# A nanobody against the strand edge and helix of a CinA domain

The chemical problem at this site is to satisfy two kinds of surface at once. An exposed strand offers backbone groups that need well-aligned hydrogen-bond partners, while the helix beside it mixes hydrophobic side chains with polar and charged ones. The target is a CinA C-terminal domain-containing protein from Bacteroidota, and the binder is a nanobody. All structures and binding effects here are computed, and would need experiments to confirm them.

Target: MAEDIIQSISNILIERQQSIAVAESVTSGHMQVALSAAPDAAHFYQGGITAYNLGQKSRHLHVEPIHAMTCNCVSQQVATEMALEVCRLFVSDWGLAITGYASKVPESNNELFAYFAISYAGRILQSGKIEPPDGEPVQVQSFYANELLKNLEALLQHTLQE

Starting nanobody: QVQLQESGGGLVQPGSSLRLSCAASGFTFDDYSMHWVRQAPGKGPEWVSIIFIVGALVNYATSVKGRFSISRDNPSKTLYLQMNSLRPEDSAVYYCARQPLTKGYTSYDWDDLDYRGQGTQVTVSS

Here is the predicted structure of the unmutated complex.
Amino acid sequence: MAEDIIQSISNILIERQQSIAVAESVTSGHMQVALSAAPDAAHFYQGGITAYNLGQKSRHLHVEPIHAMTCNCVSQQVATEMALEVCRLFVSDWGLAITGYASKVPESNNELFAYFAISYAGRILQSGKIEPPDGEPVQVQSFYANELLKNLEALLQHTLQE
Amino acid sequence: QVQLQESGGGLVQPGSSLRLSCAASGFTFDDYSMHWVRQAPGKGPEWVSIIFIVGALVNYATSVKGRFSISRDNPSKTLYLQMNSLRPEDSAVYYCARQPLTKGYTSYDWDDLDYRGQGTQVTVSS
């Protein structure tokens, strides 16, 4: 993870007196490690959760289980629910969530992708899909975390210009 | 001066593919999320797709999911829309448009996009 991106996120959130929490699945702690490594992380980073199956997503993040079952927990709706609930769970202003595939499996039709959502103050500000290059699972996990955090930094910069 | 120039439209049969291009100049293309929006005769604009400044992050309108693919090539300052399995209801003028930096959030409303191209016509008919 580029250190200047994390430093920028830290500086913006601390200046605004705002906080962030993350809900991970496929990235399995990559975003949590990156954010926690920031200088003064305790001033903006509320923590995060990795929920790696339907039961844990439903139990801890209130993901709707009937829908999640139909999509193997990989859909825009699941990512949106995770991003909104993680803010409630950790009492944060910002929520960042991702659910997807880092390995080619029958459930993904042998494709790699993830859905993401970014929430602020109870509303979704951005949502969509991440399409990675092919690679080993850990490289794909790092790609998801890196690209999503770069996008978060850009979103934070836009709110400063308002 | 910001300029966006679409190309690649045409008349095709149902089931065909087309690739649209949008050439950008006059701004730092890499710093902007970009949209495709289409407008059929007698209808209002319909948002089609966004690609974020991080080119791996995208979103699509429900009507085109699974058939269309948005991409960008930052070195050439070009936005693309690959359209597969075209249907008659995809017939429209297709515009590329820039997401303004002045919003604190991403907007899909045509009226909130600050620069737009001249459009390229796509016609899908038997």

Numbering is sequential along each chain, with no antibody scheme. In the starting model, CDR2 runs along the target strand: binder A56 and V58 pair backbone to backbone with target E131 and K129, and binder N59 hydrogen-bonds to the backbone of target S127. Binder F52, V54 and L57 pack against the neighbouring sheet and helix. From CDR3, L101 rests on target H158 and T106 hydrogen-bonds to target Q126.

Each variant is made from, and compared with, the best design so far, which I call the parent.

## The strand edge and its neighbours

Predicted binding by the V58W variant trails far behind the parent's. Valine pairs with the backbone of target K129, whereas the tryptophan variant has no reliable bound position. Tryptophan has the same backbone groups, so I infer that the small, β-branched valine helps hold them in place.

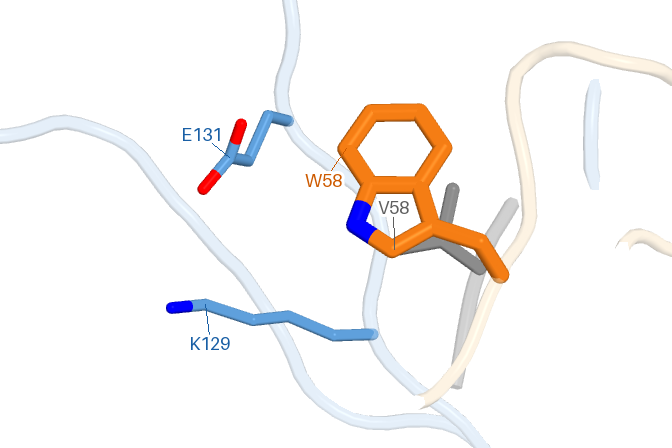
V58W beside target K129 and E131, with the old side chain gray, the new one orange and target residues blue. These views use one predicted model apiece and draw its polar contacts as dashes; only those that persist from model to model count as bonds in the text.

Checked in silico, L57A with L101P looks like a large downgrade. Binder L57 lies against target F116, I130, E147 and N151, and L101 against target H158; the variant cannot be docked convincingly. Alanine removes bulk and proline constrains the loop, and either could be responsible.

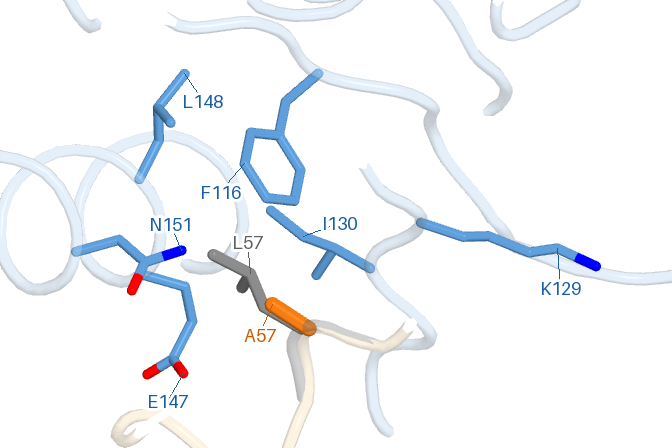
L57A among target F116, I130, E147 and N151.

Together, N59S and L101N push predicted binding sharply downward. Binder N59 bonds to target S127 and lies over G128, but the variant's placement is uncertain. Serine may be too short for that bond, or asparagine too polar to replace leucine against target H158. The starting design remains the parent.

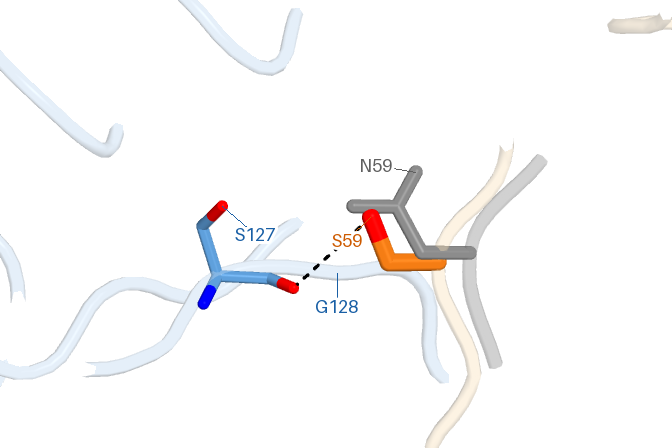
N59S next to target S127 and G128.

## CDR3 near the end of the helix

Swapped into the parent, G104A boosts predicted binding. Glycine only grazes target L125, L155 and T159, and alanine just as lightly brushes L125, T159 and E162, so these contacts don't explain the gain. Alanine may reduce the loop's flexibility. G104A is carried forward.

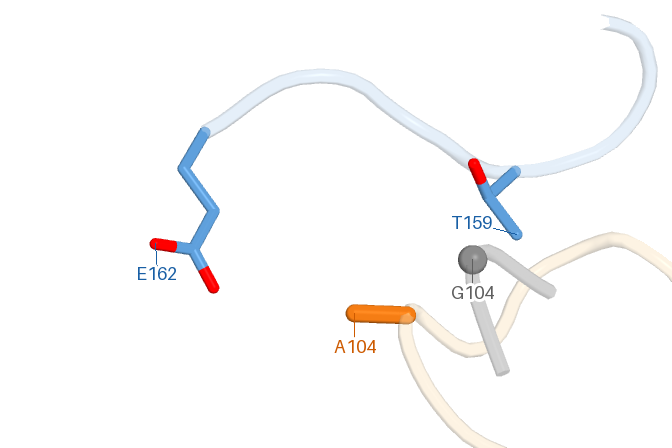
G104A near target T159 and E162.

## Between sheet and helix

L57R greatly weakens predicted affinity. In this parent, leucine sits against target F116, I130 and N151, and with arginine no dependable complex emerges. A long, charged side chain probably fits poorly against phenylalanine and isoleucine, which cannot compensate for the water it must shed.

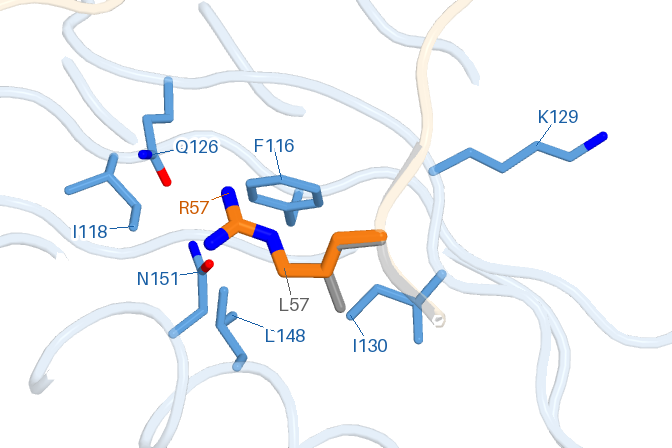
L57R laid onto the parent's pose, near target F116, I130, L148 and N151.

Modelled binding by the variant with F52H and L57W falls far short of the parent's. Both original residues lean on target F116, with binder F52 also meeting target Q126, and the variant has no clear binding mode. Histidine is more polar and tryptophan much bulkier than what they replace, but their effects can't be separated.

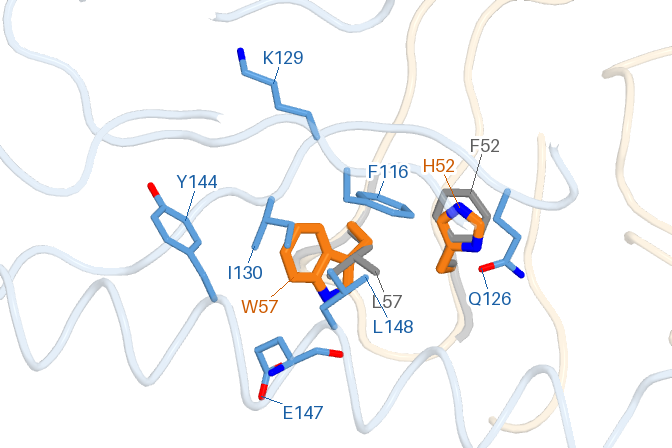
L57W and F52H superimposed on the parent's pose, with target F116, Q126, I130 and L148.

## Across the CDR loops

In the calculation, V58P with L101P looks like a major step down. Neither binder V58's pairing with target K129 nor binder L101's contact with target H158 can be followed into a credible complex. Proline lacks the amide hydrogen used in strand pairing, which makes position 58 a suspect, though L101P may contribute.

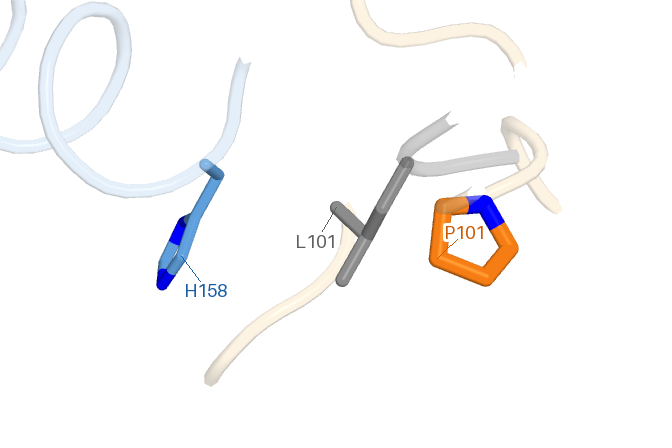
L101P laid onto the parent's pose beside target H158.

D31I with A104I drives expected binding steeply downward. Binder D31, in CDR1, only skims target H158, and binder A104 is similarly peripheral, yet the variant finds no convincing position. Such light contacts explain little, although isoleucine at 104 could crowd the loop.

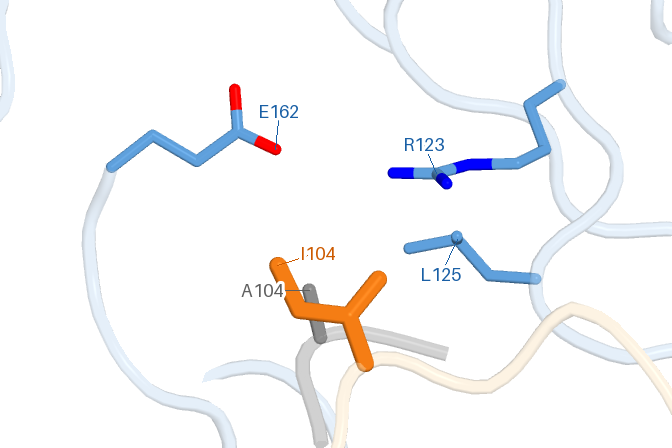
A104I overlaid on the parent's pose, near target R123, L125 and E162.

Introduced together, L57V and L101Q severely impair modelled binding. The parent's leucines cover the target's F116 patch and H158, while the variant's contacts are unresolved. Valine stays hydrophobic but loses reach, and glutamine adds polarity; either might matter.

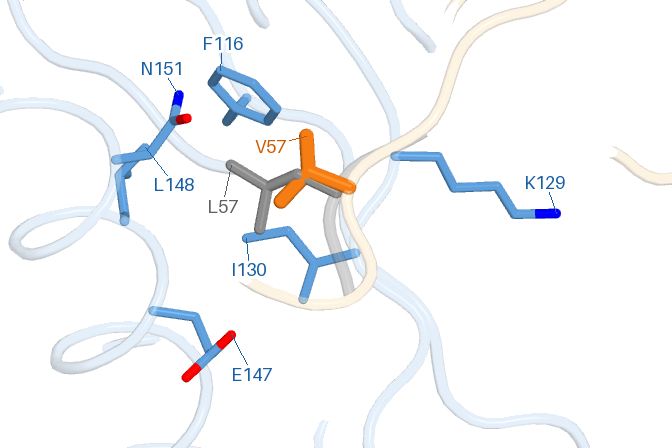
L57V among target F116, I130, L148 and N151.

L57D with T106L weakens predicted affinity by a wide margin. In this parent, binder T106 pairs its backbone with target L125 and also hydrogen-bonds to that backbone through its side chain. Leucine lacks the hydroxyl, and aspartate at 57 would bring charge toward target F116 and I130. Both are plausible reasons why no reliable complex results.

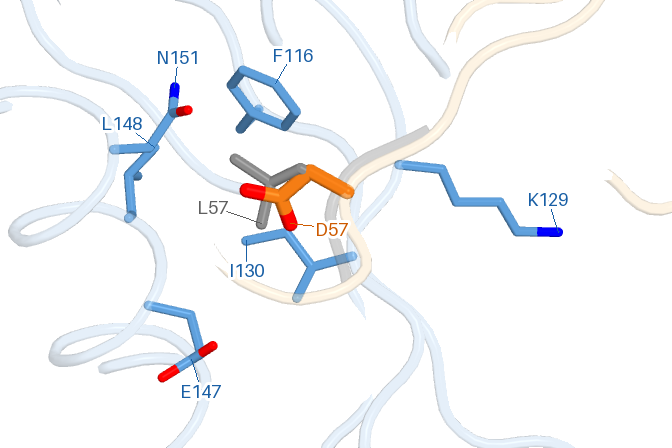
L57D laid onto the parent's pose, with target F116, I130, E147 and N151.

Computed binding by the variant with I53V and A104P surpasses the parent's. Valine rests on target A154 as isoleucine does, and proline keeps only a glancing contact with target L125. The contacts offer no clear explanation. Proline might stiffen CDR3 in a useful shape, consistent with G104A, but neither mutation is tested alone. Both are carried forward.

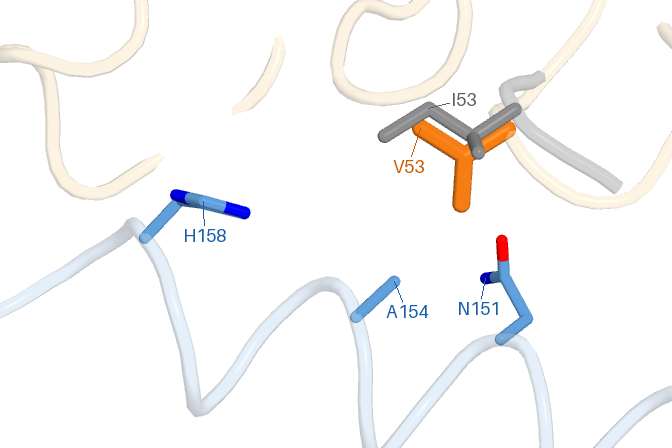
I53V beside target N151, A154 and H158.

## The CDR2 face

By computation, V54K with V58D is a large downgrade. Binder V54 lies against target E147, K150 and N151, and binder V58 now touches target E131 besides pairing with K129. The variant cannot be placed with confidence. Lysine near target K150 and aspartate near target E131 could each meet repulsion, although opposite charges are also close by.

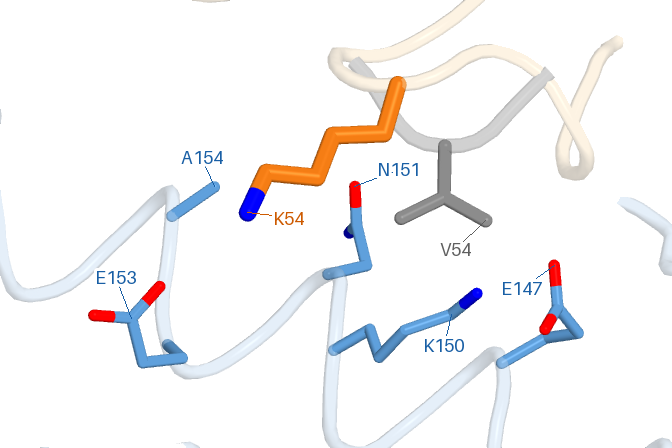
V54K superimposed on the parent's pose, near target E147, K150 and N151.

On its own, L57V sends predicted binding far downward. Leucine's contacts with target F116, I130, E147 and N151 give way to an undefined binding mode. This isolates a mutation seen earlier in a pair, and suggests that hydrophobicity is insufficient: the side chain must also reach the patch.

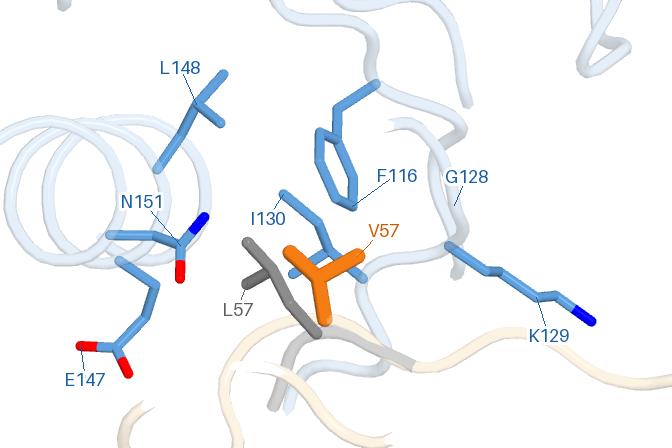
L57V laid onto the parent's pose, with target F116, I130, E147 and N151.

Placed in the parent, V54Y and L57D badly impair predicted binding. The compact contact of binder V54 with the helix and that of L57 with target F116 and I130 have no trustworthy counterparts. Aspartate is again suspect, but it never appears alone, and tyrosine may be too large.

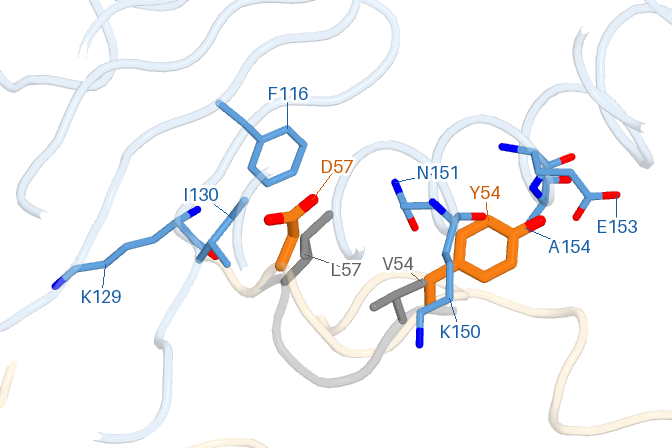
L57D and V54Y overlaid on the parent's pose, near target F116, I130, K150 and N151.

V58E strongly weakens computed affinity. Valine pairs with target K129 and touches E131, whereas the glutamate variant has no settled position. Repulsion by target E131 is possible, but neutral tryptophan also fares poorly, so losing valine's shape and strand preference is the more general inference.

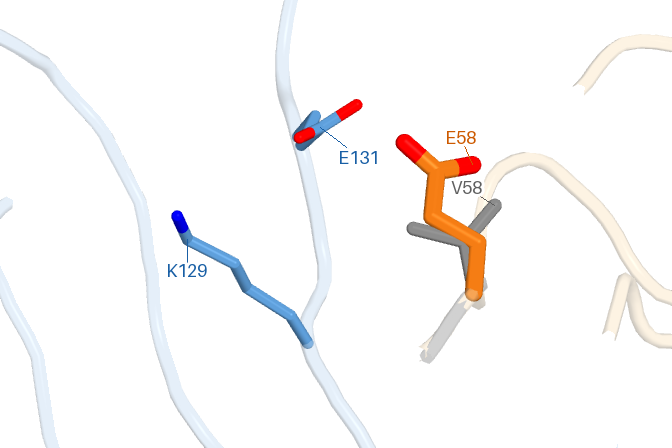
V58E laid onto the parent's pose beside target K129 and E131.

## CDR2 and CDR3 along the strand

Predicted binding with V58W and Y105M lags far behind the parent's. Binder Y105 lies on target R123 and L125, along the same strand that binder V58 pairs with, and the variant docks unreliably. V58W alone is very costly in the starting design, so this says little about methionine at 105.

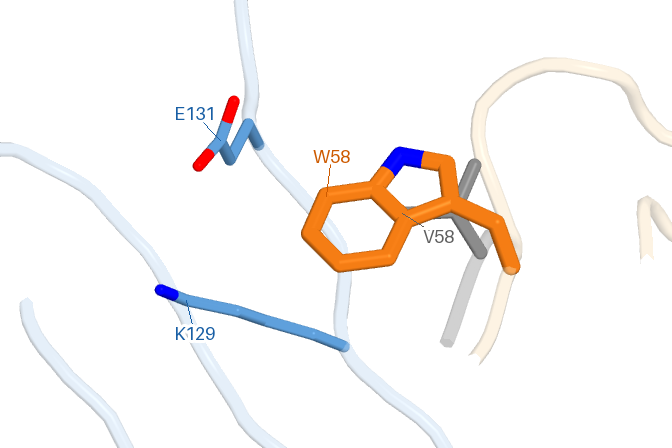
V58W next to target K129 and E131.

Checked in silico, L57M with Y105W looks like an upgrade. Methionine keeps leucine's contacts with target F116, I130 and N151, and trades E147 for L148. Its flexible, unbranched chain may reach further into the hydrophobic patch. Tryptophan stays on target L125 but gives up tyrosine's packing against R123. Either could supply the gain, and both are carried forward.

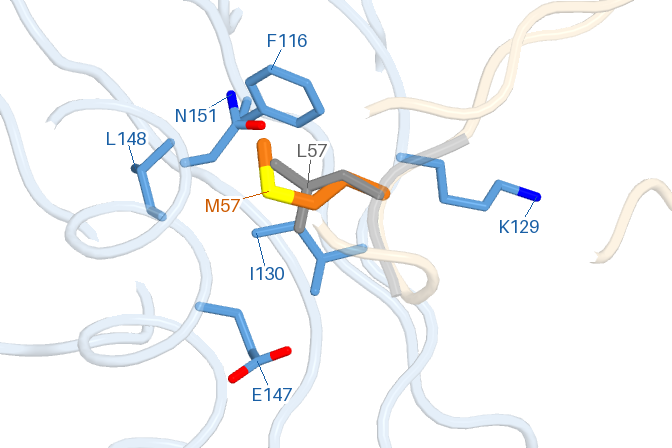
L57M among target F116, I130, E147, L148 and N151.

M57L with W105P pushes predicted binding downward. Leucine returns to target E147 in place of L148, and proline only grazes target L125 and Q126. Binder T106 also loses its hydrogen bonds to target L125, suggesting that proline disturbs the adjacent backbone. The loss can't be assigned to one mutation, and the parent stands.

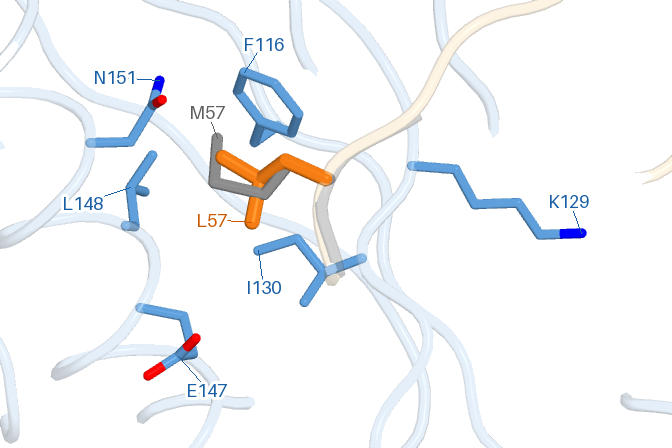
M57L among target F116, I130, E147, L148 and N151.

## The whole interface

The best design overall carries I53V, L57M, G104P and Y105W. Its predicted binding is far better than the starting design's, and its interface is modelled with moderate confidence.

Final nanobody: QVQLQESGGGLVQPGSSLRLSCAASGFTFDDYSMHWVRQAPGKGPEWVSIIFVVGAMVNYATSVKGRFSISRDNPSKTLYLQMNSLRPEDSAVYYCARQPLTKPWTSYDWDDLDYRGQGTQVTVSS

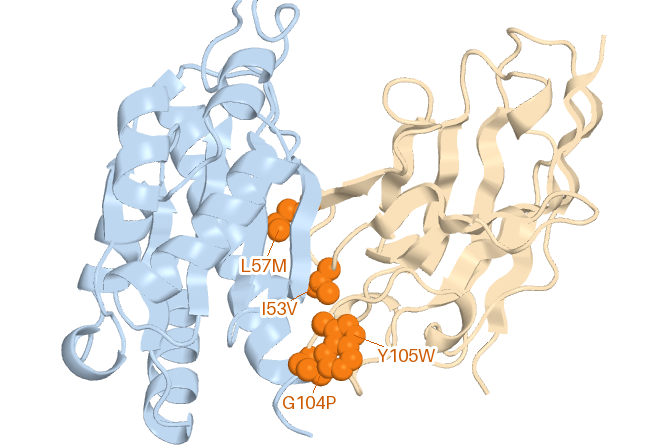
The final complex, with the target pale blue, the binder pale orange and the side chains that differ from the start as orange spheres.

The predictions favor a binder that pairs with the target strand through A56 and V58 in CDR2 and T106 in CDR3, with N59 also bonding to the target backbone. At 58 they prefer valine to tryptophan or glutamate. Binder position 57 wants a hydrophobic side chain long enough to reach target F116 and I130: methionine in the best design, or leucine.

Around that core, the best model keeps an aromatic F52, a compact V54, a hydrophobic L101 and an aromatic residue at 105, although these positions, like 59 and 106, are changed only in pairs. At 104, alanine is favored over glycine, and proline does well alongside V53. The predictions argue against charge or great bulk at 57 and 58, against shortening 57, and, more tentatively, against proline at 58, 101 or 105.